# Tuning a minibinder against a cupin domain-containing protein

The target was a cupin domain-containing protein, possibly represented here by a single domain. Its binding site combined several strands, a short helix and the neighboring loops.

Target sequence: MHPAYNMSSTQSMGRLEERNLNTKPDETRKFDKGKLDIANIGDVSIGRFTLEPGWKWSTSVKPIVKTDSCQQHHTGYIISGRMRVRMDNGTEMECGPGDVAIIPPGHDAWVEGNEPCIGIDFTGAKTYAQR

Starting minibinder, 69 residues: QKNYVTEKQLDDLVDALNKKDIDKARALYRKALEDAKGNPDATEKVEEIMAIFLGFGPFSREETKKLLQ

This is the structural model for those sequences.
């Protein structure tokens, strides 16, 4: 291992760590028809979203953020339930259990069916240079 | 001092978050929480905005930490 490689930034990276989002999330954020349970572990933050039936970005989120569509980039994994995504150009995708998805800016999304949509959001984890 | 937040404060916070102006958003969030102190309804409004942006937003771990500092 090259000794000059940048190892200067990370007090928390030298330890074996775990978190349980069911019993001890670092933070829970609640919003209309949903919540986010957050774990800060090592250099990453991992969120588990729980979106109830009837959640739709354009009705549950748009009144707050006030953009024409969601302008956020998402990388996620669906644990259970189902979600439909519609891009501004009309392209649609349905996500269900076991799916990994990238959702570019410019979309609407909603829970399909009568079960909560539960998934993991990794949006920040793909950016190596953030370190 | 105050125990309410104005619609302009909330709009300014939303605008800063949409623009990913982290320093401005942090300052507006801190001020809004201070102004809401002692008023659960006002506090809930401010926190709902943050929950939406941090729950679905493109903010990195570092950006999230900065926002919450």
């Amino acid at each position: 291992m090259h000794p000059a490689y940048n190892m200067s930034s990370t007090q928390s990276m030298g330890r074996l760590e775990e978190r349980n989002l069911n019993t001890k999330p670092d933070e829970t954020r609640k919003f209309d028809k949903g919540k986010l349970d957050i774990a800060n572990i090592g250099d990453v933050s991992i969120g588990r979203f729980t979106l109830e039936p009837g959640w739709k970005w354009s009705t549950s989120v748009k009144p707050i953020v006030k953009t024409d569509s969601c302008q956020q980039h998402h990388t996620g994994y669906i644990i259970s339930g189902r979600m439909r995504v519609r891009m501004d150009n009309g392209t649609e995708m349905e996500c269900g259990p076991g799916d990994v998805a990238i959702i570019p800016p410019g979309h609407d999304a909603w829970v399909e069916g009568n079960e909560p949509c539960i998934g993991i959001d990794f949006t920040g984890a793909k950016t190596y240079a953030q370190r | 001092q105050k125990n309410y937040v104005t619609e302009k404060q909330l709009d300014d916070l939303v605008d800063a978050l949409n623009k990913k102006d982290i320093d401005k958003a942090r300052a507006l969030y801190r001020k809004a929480l201070e102004d809401a102190k002692g008023n659960p309804d006002a506090t809930e409004k401010v926190e709902e905005i943050m929950a939406i942006f941090l729950g679905f937003g493109p903010f990195s771990r570092e950006e999230t930490k900065k926002l919450l500092q």

The target's helix presented the nonpolar V61, I64 and V65, its strands carried R29 and F31, and its loops supplied G42, K66 and Q72. The binder laid helix 3 across this surface, with further contacts from helices 1 and 4.

All structures and outcomes were computational predictions, and none was measured by experiment. Each candidate was made from the best design so far, called the incumbent, and compared with it by a computed interface score.

## 1. I52V

In binder helix 3, I52 rested against the target's F31, V61 and I64. Shortening it to valine left the score about level, and the starting design remained the incumbent. V52 kept only the contact with I64, which suggested that the extra reach of isoleucine added little.

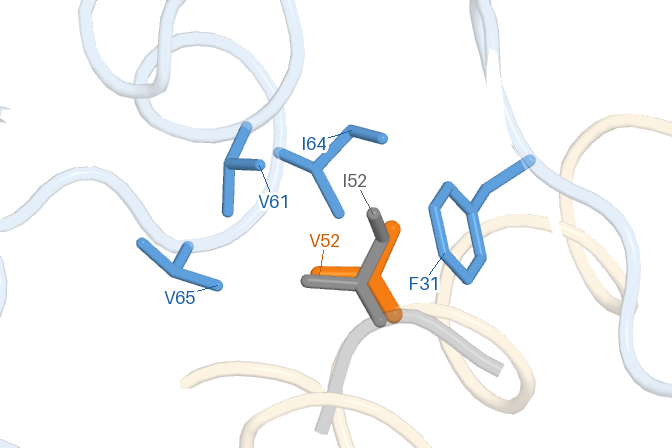
I52V is shown near target F31, V61, I64 and V65, with the old side chain in gray, the new one in orange and the target's residues in blue. Each close-up shows one of several predicted models, with close polar atoms joined by dashes; the discussion ignores those that don't recur across predictions.

## 2. A51F/F56Y

Both replacements lay in helix 3, where A51 grazed target R29, K30 and F31, and F56 packed against target F31, L51 and H74. The calculation disfavored the pair. No reliable binding pose emerged, so contacts could not explain the result, and neither enlarged side chain could be blamed alone.

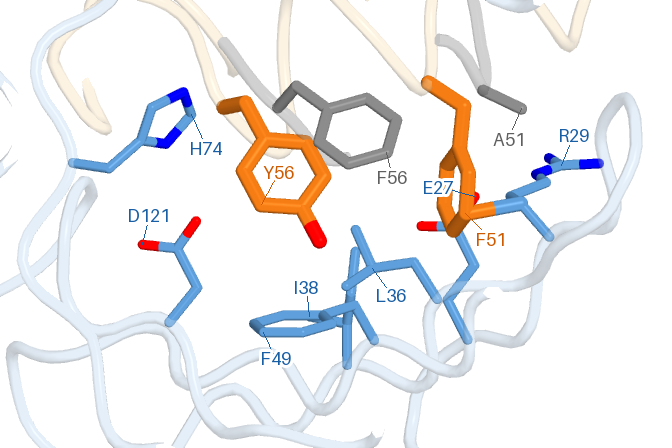
A51F/F56Y is shown with target residues including R29, L36, F49 and H74.

## 3. A51D

This candidate put aspartate in place of A51, which only brushed the target's R29, K30 and F31. It was superior by the score and became the incumbent. D51 lay against target R29, formed a salt bridge with it and hydrogen-bonded to the backbone of K30. A short, polar side chain probably suited this strand, which offered both a positive charge and an accessible backbone.

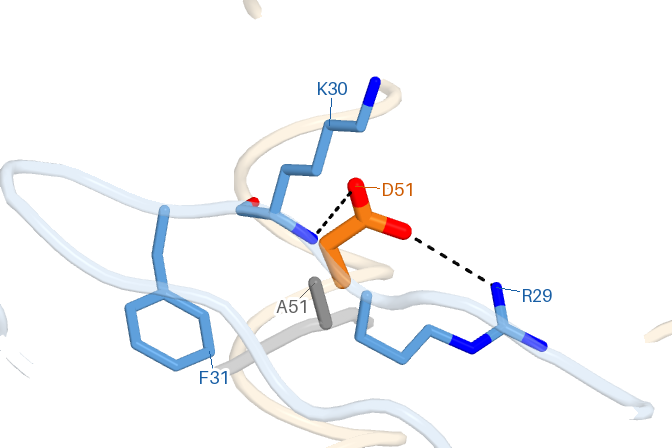
A51D is shown beside target R29, K30 and F31.

## 4. N18V/G57H

N18, in binder helix 1, hydrogen-bonded to the backbone of target V65, while G57, in the loop after helix 3, lay just within reach of target Q72. The double replacement was strongly disfavored, and the binder could not be placed with confidence. Valine's side chain cannot form that hydrogen bond, and histidine restricts a loop more than glycine does, so either might have contributed.

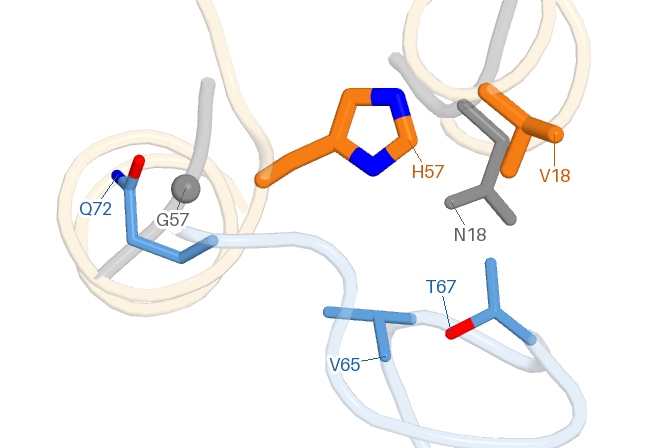
N18V/G57H is shown with target V65, T67 and Q72.

## 5. G55A/P58G

Near the end of helix 3, G55 made only glancing contact with target R29 and L36. In the following loop, P58 leaned on target Q72. The calculation favored this candidate, and both replacements joined D51 in the incumbent.

A55 nestled against target R29, F31 and L36, and the backbones of G57 and G58 hydrogen-bonded to target Q72. Binder F56 gained contact with target W55 and V61, although D51 lost its bond to the target's K30 backbone. The added methyl group may have filled a small gap while the more flexible loop settled against Q72, but their shares of the gain could not be separated.

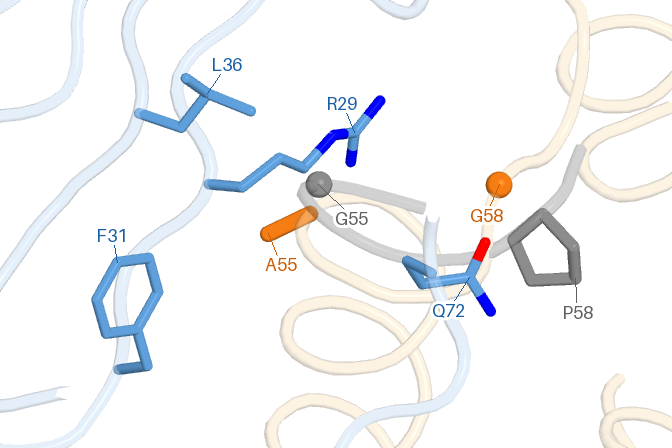
G55A/P58G is shown among target R29, F31, L36 and Q72.

## 6. D51S

Serine replaced binder D51, which still packed against target R29 and formed a salt bridge with it. The two designs were comparable by the score, so aspartate stayed. S51 scarcely reached target R29 and K30. The salt bridge therefore seemed dispensable in this incumbent, a warning against attributing the earlier gain from aspartate to charge alone.

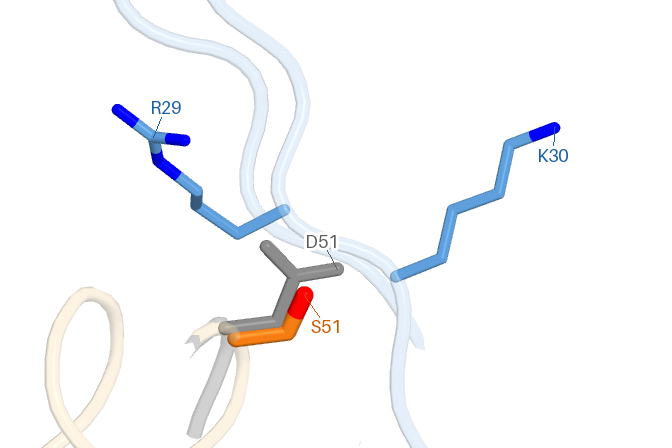
D51S is shown next to target R29 and K30.

## 7. A55S

This replacement added a hydroxyl group to binder A55, whose methyl sat among target R29, F31 and L36. The candidate proved inferior by the score. S55 retained contact only with F31, probably because a polar group was a poor match for the nonpolar surface of F31 and L36.

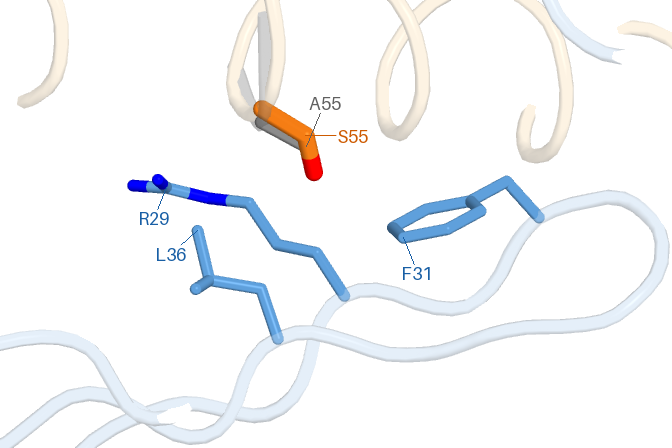
A55S is shown against target R29, F31 and L36.

## 8. K45L/I52H

In helix 3, K45 skimmed target I64, and I52 lay against target F31, V61 and I64. Replacing both gave a far inferior score. L45 had no lasting contact with the target, while H52 touched the same residues as isoleucine had. A polar ring in that hydrophobic patch was a plausible cause, although an effect of K45L could not be excluded.

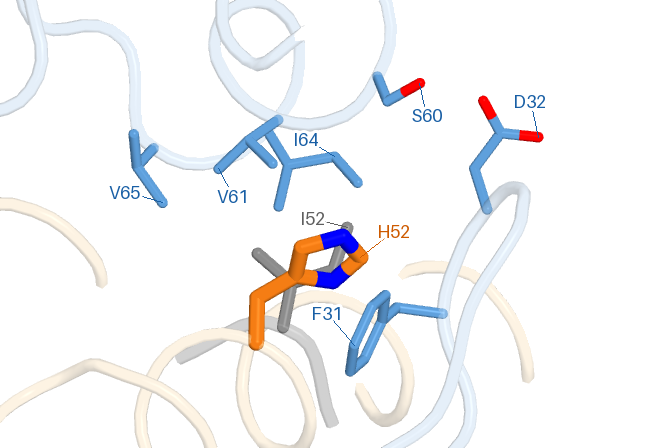
I52H is shown with target residues including F31, V61 and I64.

## 9. A55I

Binder A55, in contact with target R29, F31 and L36, was next enlarged to isoleucine. The calculation disfavored this heavily. I55 kept the same neighbors, but the backbone bond from binder G57 to target Q72 disappeared. The branched side chain may have been too bulky and displaced the adjoining loop. Together with the serine result, this suggested that the position needed something both small and nonpolar.

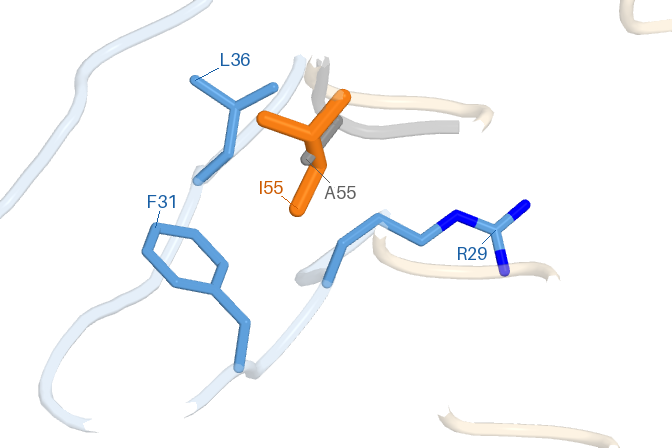
A55I is shown beside target R29, F31 and L36.

## 10. V14K/F56Y

V14, in helix 1, lightly touched target I64 and V65, and F56, in helix 3, sat against target F31, W55 and V61. By the score, this candidate was far inferior. Its pose was too uncertain for contacts to be read. Both candidates containing F56Y had now lacked a reliable pose, casting suspicion on the added hydroxyl, but that replacement was never tested alone. A lysine beside the target's nonpolar helix could also have been costly.

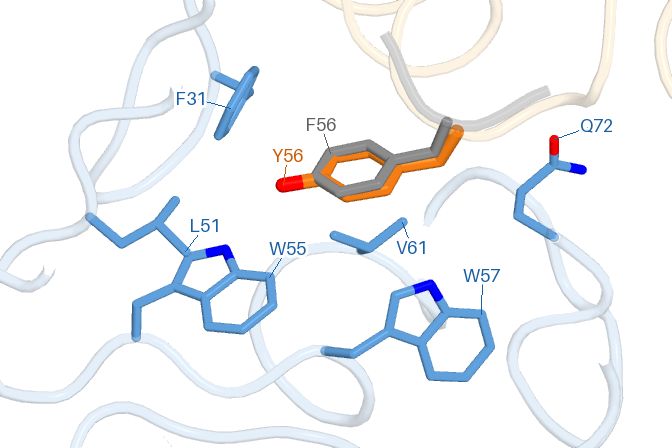
F56Y is shown with target residues including F31, W55, V61 and Q72.

## 11. F53Y

F53, in helix 3, rested on target V65 and was replaced by tyrosine. Small as it was, the change was strongly disfavored. Y53 still packed against V65, so the contacts left the loss unexplained. One possibility was that the hydroxyl became buried without a hydrogen-bonding partner.

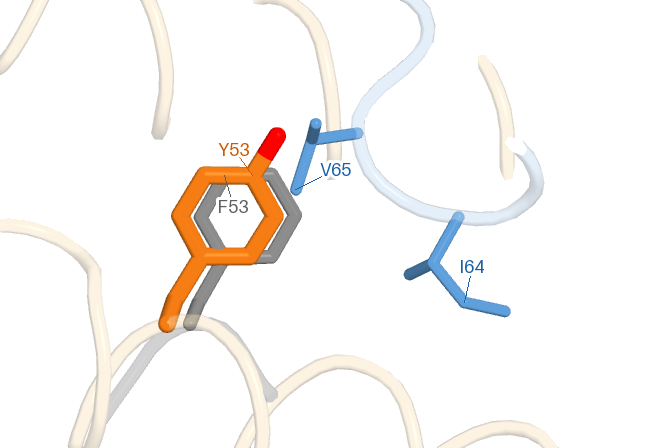
F53Y is shown near target I64 and V65.

## 12. D51Y

Tyrosine took the place of binder D51, the salt-bridge partner of target R29. The result was markedly inferior by the score. Y51 found no stable contact with the target, and binder A55 lost touch with target L36, although the backbone of binder L54 gained a hydrogen bond to R29. Since serine had been tolerated here, the bulk of the ring was a likelier cause than the missing charge.

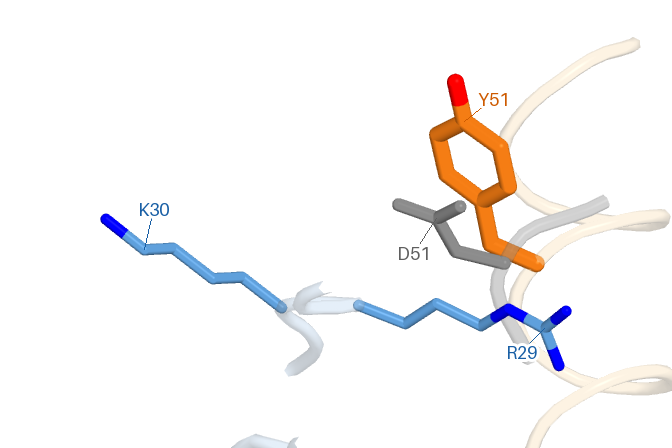
D51Y is shown with target R29 and K30.

## 13. L54T

L54, in helix 3, lay against target R29. Its replacement with threonine was disfavored by the calculation. T54 kept the packing and added a hydrogen bond to R29, but binder D51 lost its salt bridge to that arginine. Because the bridge had seemed dispensable, threonine's smaller nonpolar surface or weaker tendency to form helices may have mattered more.

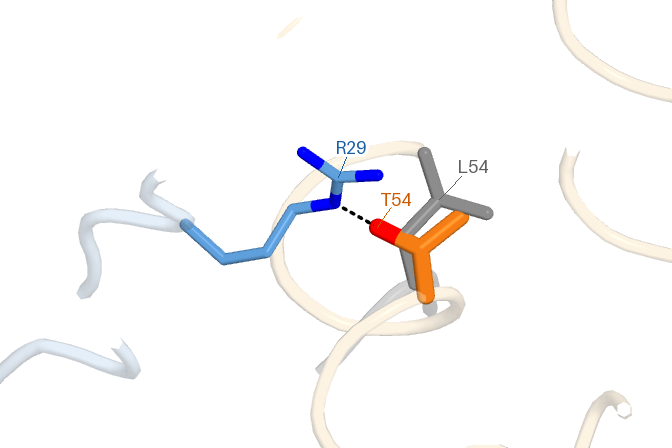
L54T is shown beside target R29.

## 14. K45W/L68E

These binder positions were peripheral: K45 in helix 3 brushed target I64, and L68 in helix 4 just reached target R29. The candidate was inferior to the incumbent by the score. W45 made no persistent target contact, while E68 formed a salt bridge with R29 but also approached the target's negatively charged E27. Repulsion may have offset the attraction, though the tryptophan could also have carried a cost.

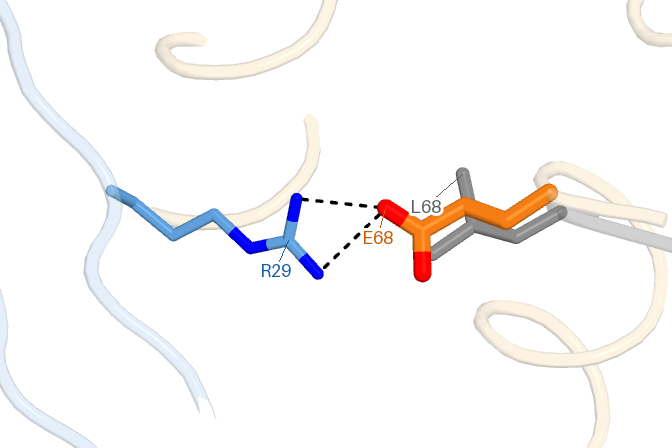
L68E is shown near target R29.

## 15. I49M/R61N

I49, in helix 3, touched target I64. R61, in helix 4, lay against target N40 and hydrogen-bonded to the backbone of G42. The calculation disfavored changing the two together. M49 still met target I64, but binder E48 no longer did, and N61 only grazed target E27, N40 and S45. Asparagine was probably too short to stand in for arginine, although altered packing around methionine might have shared the responsibility.

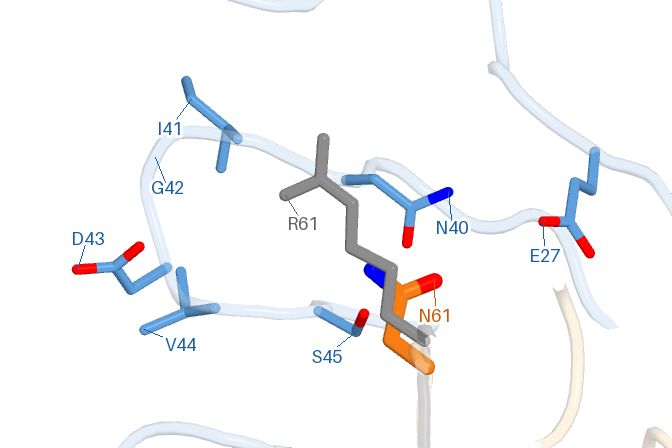
R61N is shown with target residues including E27, N40, G42 and S45.

## 16. R26H

R26, in binder helix 2, had no sustained contact with the target. Histidine there was neither favored nor disfavored, and the incumbent was retained. H26 likewise stayed clear of the target, as expected for a position away from the interface.

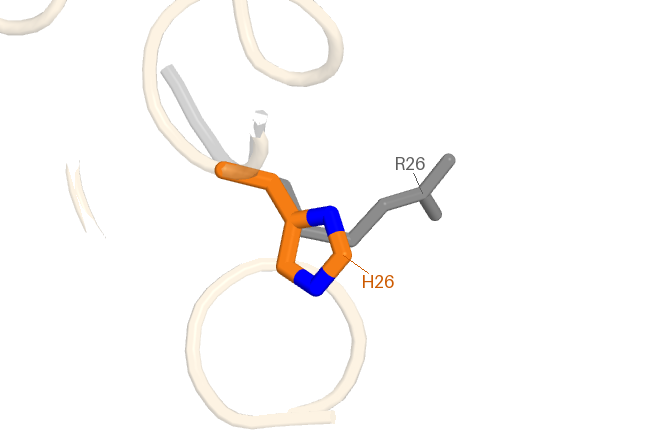
R26H is shown with no target residue close enough to be drawn.

## 17. F53I

This candidate exchanged binder F53, which lay on target V65, for isoleucine. Its score was far inferior. I53 still touched V65, and binder D51 regained its bond to the target's K30 backbone. However, binder E48 lost contact with target I64, and G57 lost its bond to target Q72. With tyrosine also disfavored, the shape and nonpolar character of phenylalanine both appeared to matter, perhaps in seating helix 3.

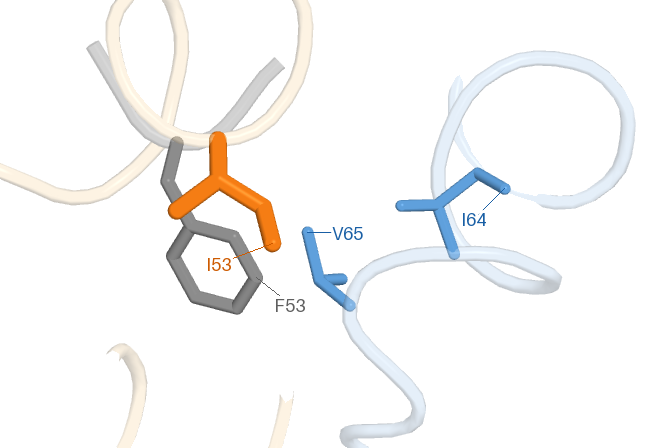
F53I is shown next to target I64 and V65.

## 18. L54Q/F56I

Toward the end of helix 3, L54 contacted target R29, and F56 spanned target F31, W55 and V61. The calculation strongly disfavored the combined replacement. Q54 packed against R29 and hydrogen-bonded to it, whereas I56 reached only V61. Lost aromatic packing was a likely cause, though it was not isolated. As with L54T, a new hydrogen bond to R29 did not ensure a better design.

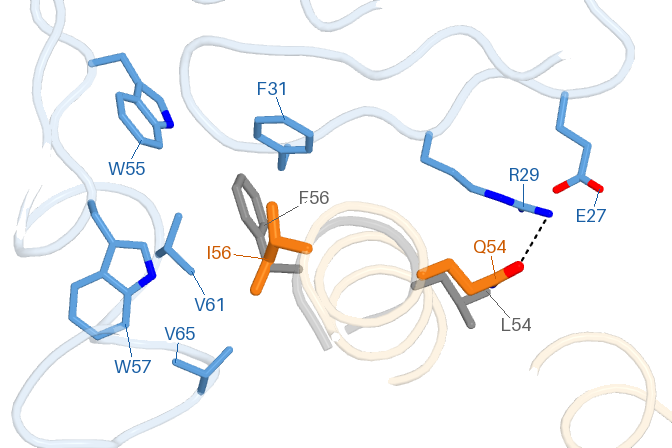
L54Q/F56I is shown with target residues including R29, F31, W55 and V61.

## 19. E48Y

E48, in helix 3, leaned on target I64 and was replaced by tyrosine. This candidate was superior by the score and took over as the incumbent. Y48 packed against both F31 and I64 of the target and hydrogen-bonded to the backbone of its D32. Binder D51 lost its packing against target R29 while keeping the salt bridge, and A55 lost contact with target L36. Tyrosine probably suited this spot because its ring could cover nonpolar surface while its hydroxyl reached a polar partner.

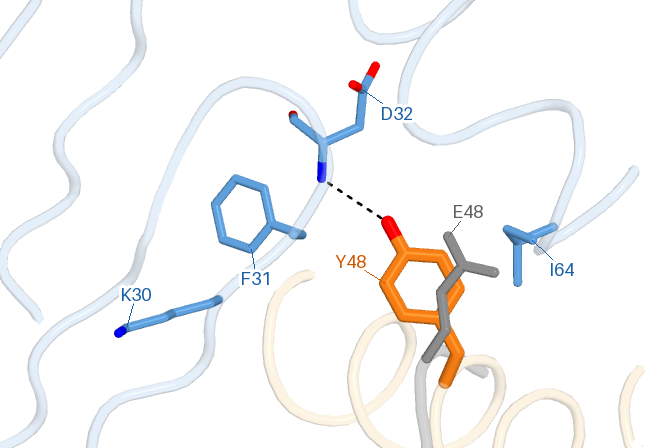
E48Y is shown among target K30, F31, D32 and I64.

## The final design and what the target preferred

The best design overall was candidate 19, which carried E48Y/A51D/G55A/P58G. It was far superior to the starting design by the score, and its interface was predicted with confidence.

Final sequence: QKNYVTEKQLDDLVDALNKKDIDKARALYRKALEDAKGNPDATEKVEYIMDIFLAFGGFSREETKKLLQ

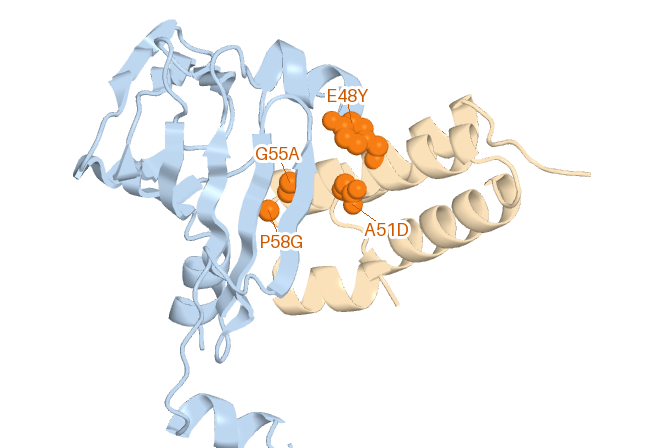
The whole final complex is shown with the target in pale blue, the binder in pale orange and the side chains that differ from the start as orange spheres.

The predictions favored a binder whose helix 3 covered the target's F31, V61, I64 and V65 with well-fitted, largely nonpolar side chains. On the binder, that meant tyrosine at 48, isoleucine or valine at 52, phenylalanine at 53 and 56, and alanine at 55, with I49 also resting on target I64. Beside target R29, they favored leucine at binder position 54 and a short polar residue, aspartate or serine, at 51.

Around this center, the glycine-rich binder loop at 57 and 58 offered its backbone to target Q72. Binder N18 and R61 bonded to the target backbone at V65 and G42, V14 touched target V65, and D11 paired with target K66, although none of these binder positions was tested alone.

The calculations argued against bulk at binder positions 51 and 55, a hydroxyl at 53 or 55, isoleucine at 53 and threonine at 54. Less certainly, they also disfavored histidine at 52, glutamine at 54, and tyrosine or isoleucine at 56. Extra polar contacts with target R29 did not appear to compensate when the surrounding fit suffered.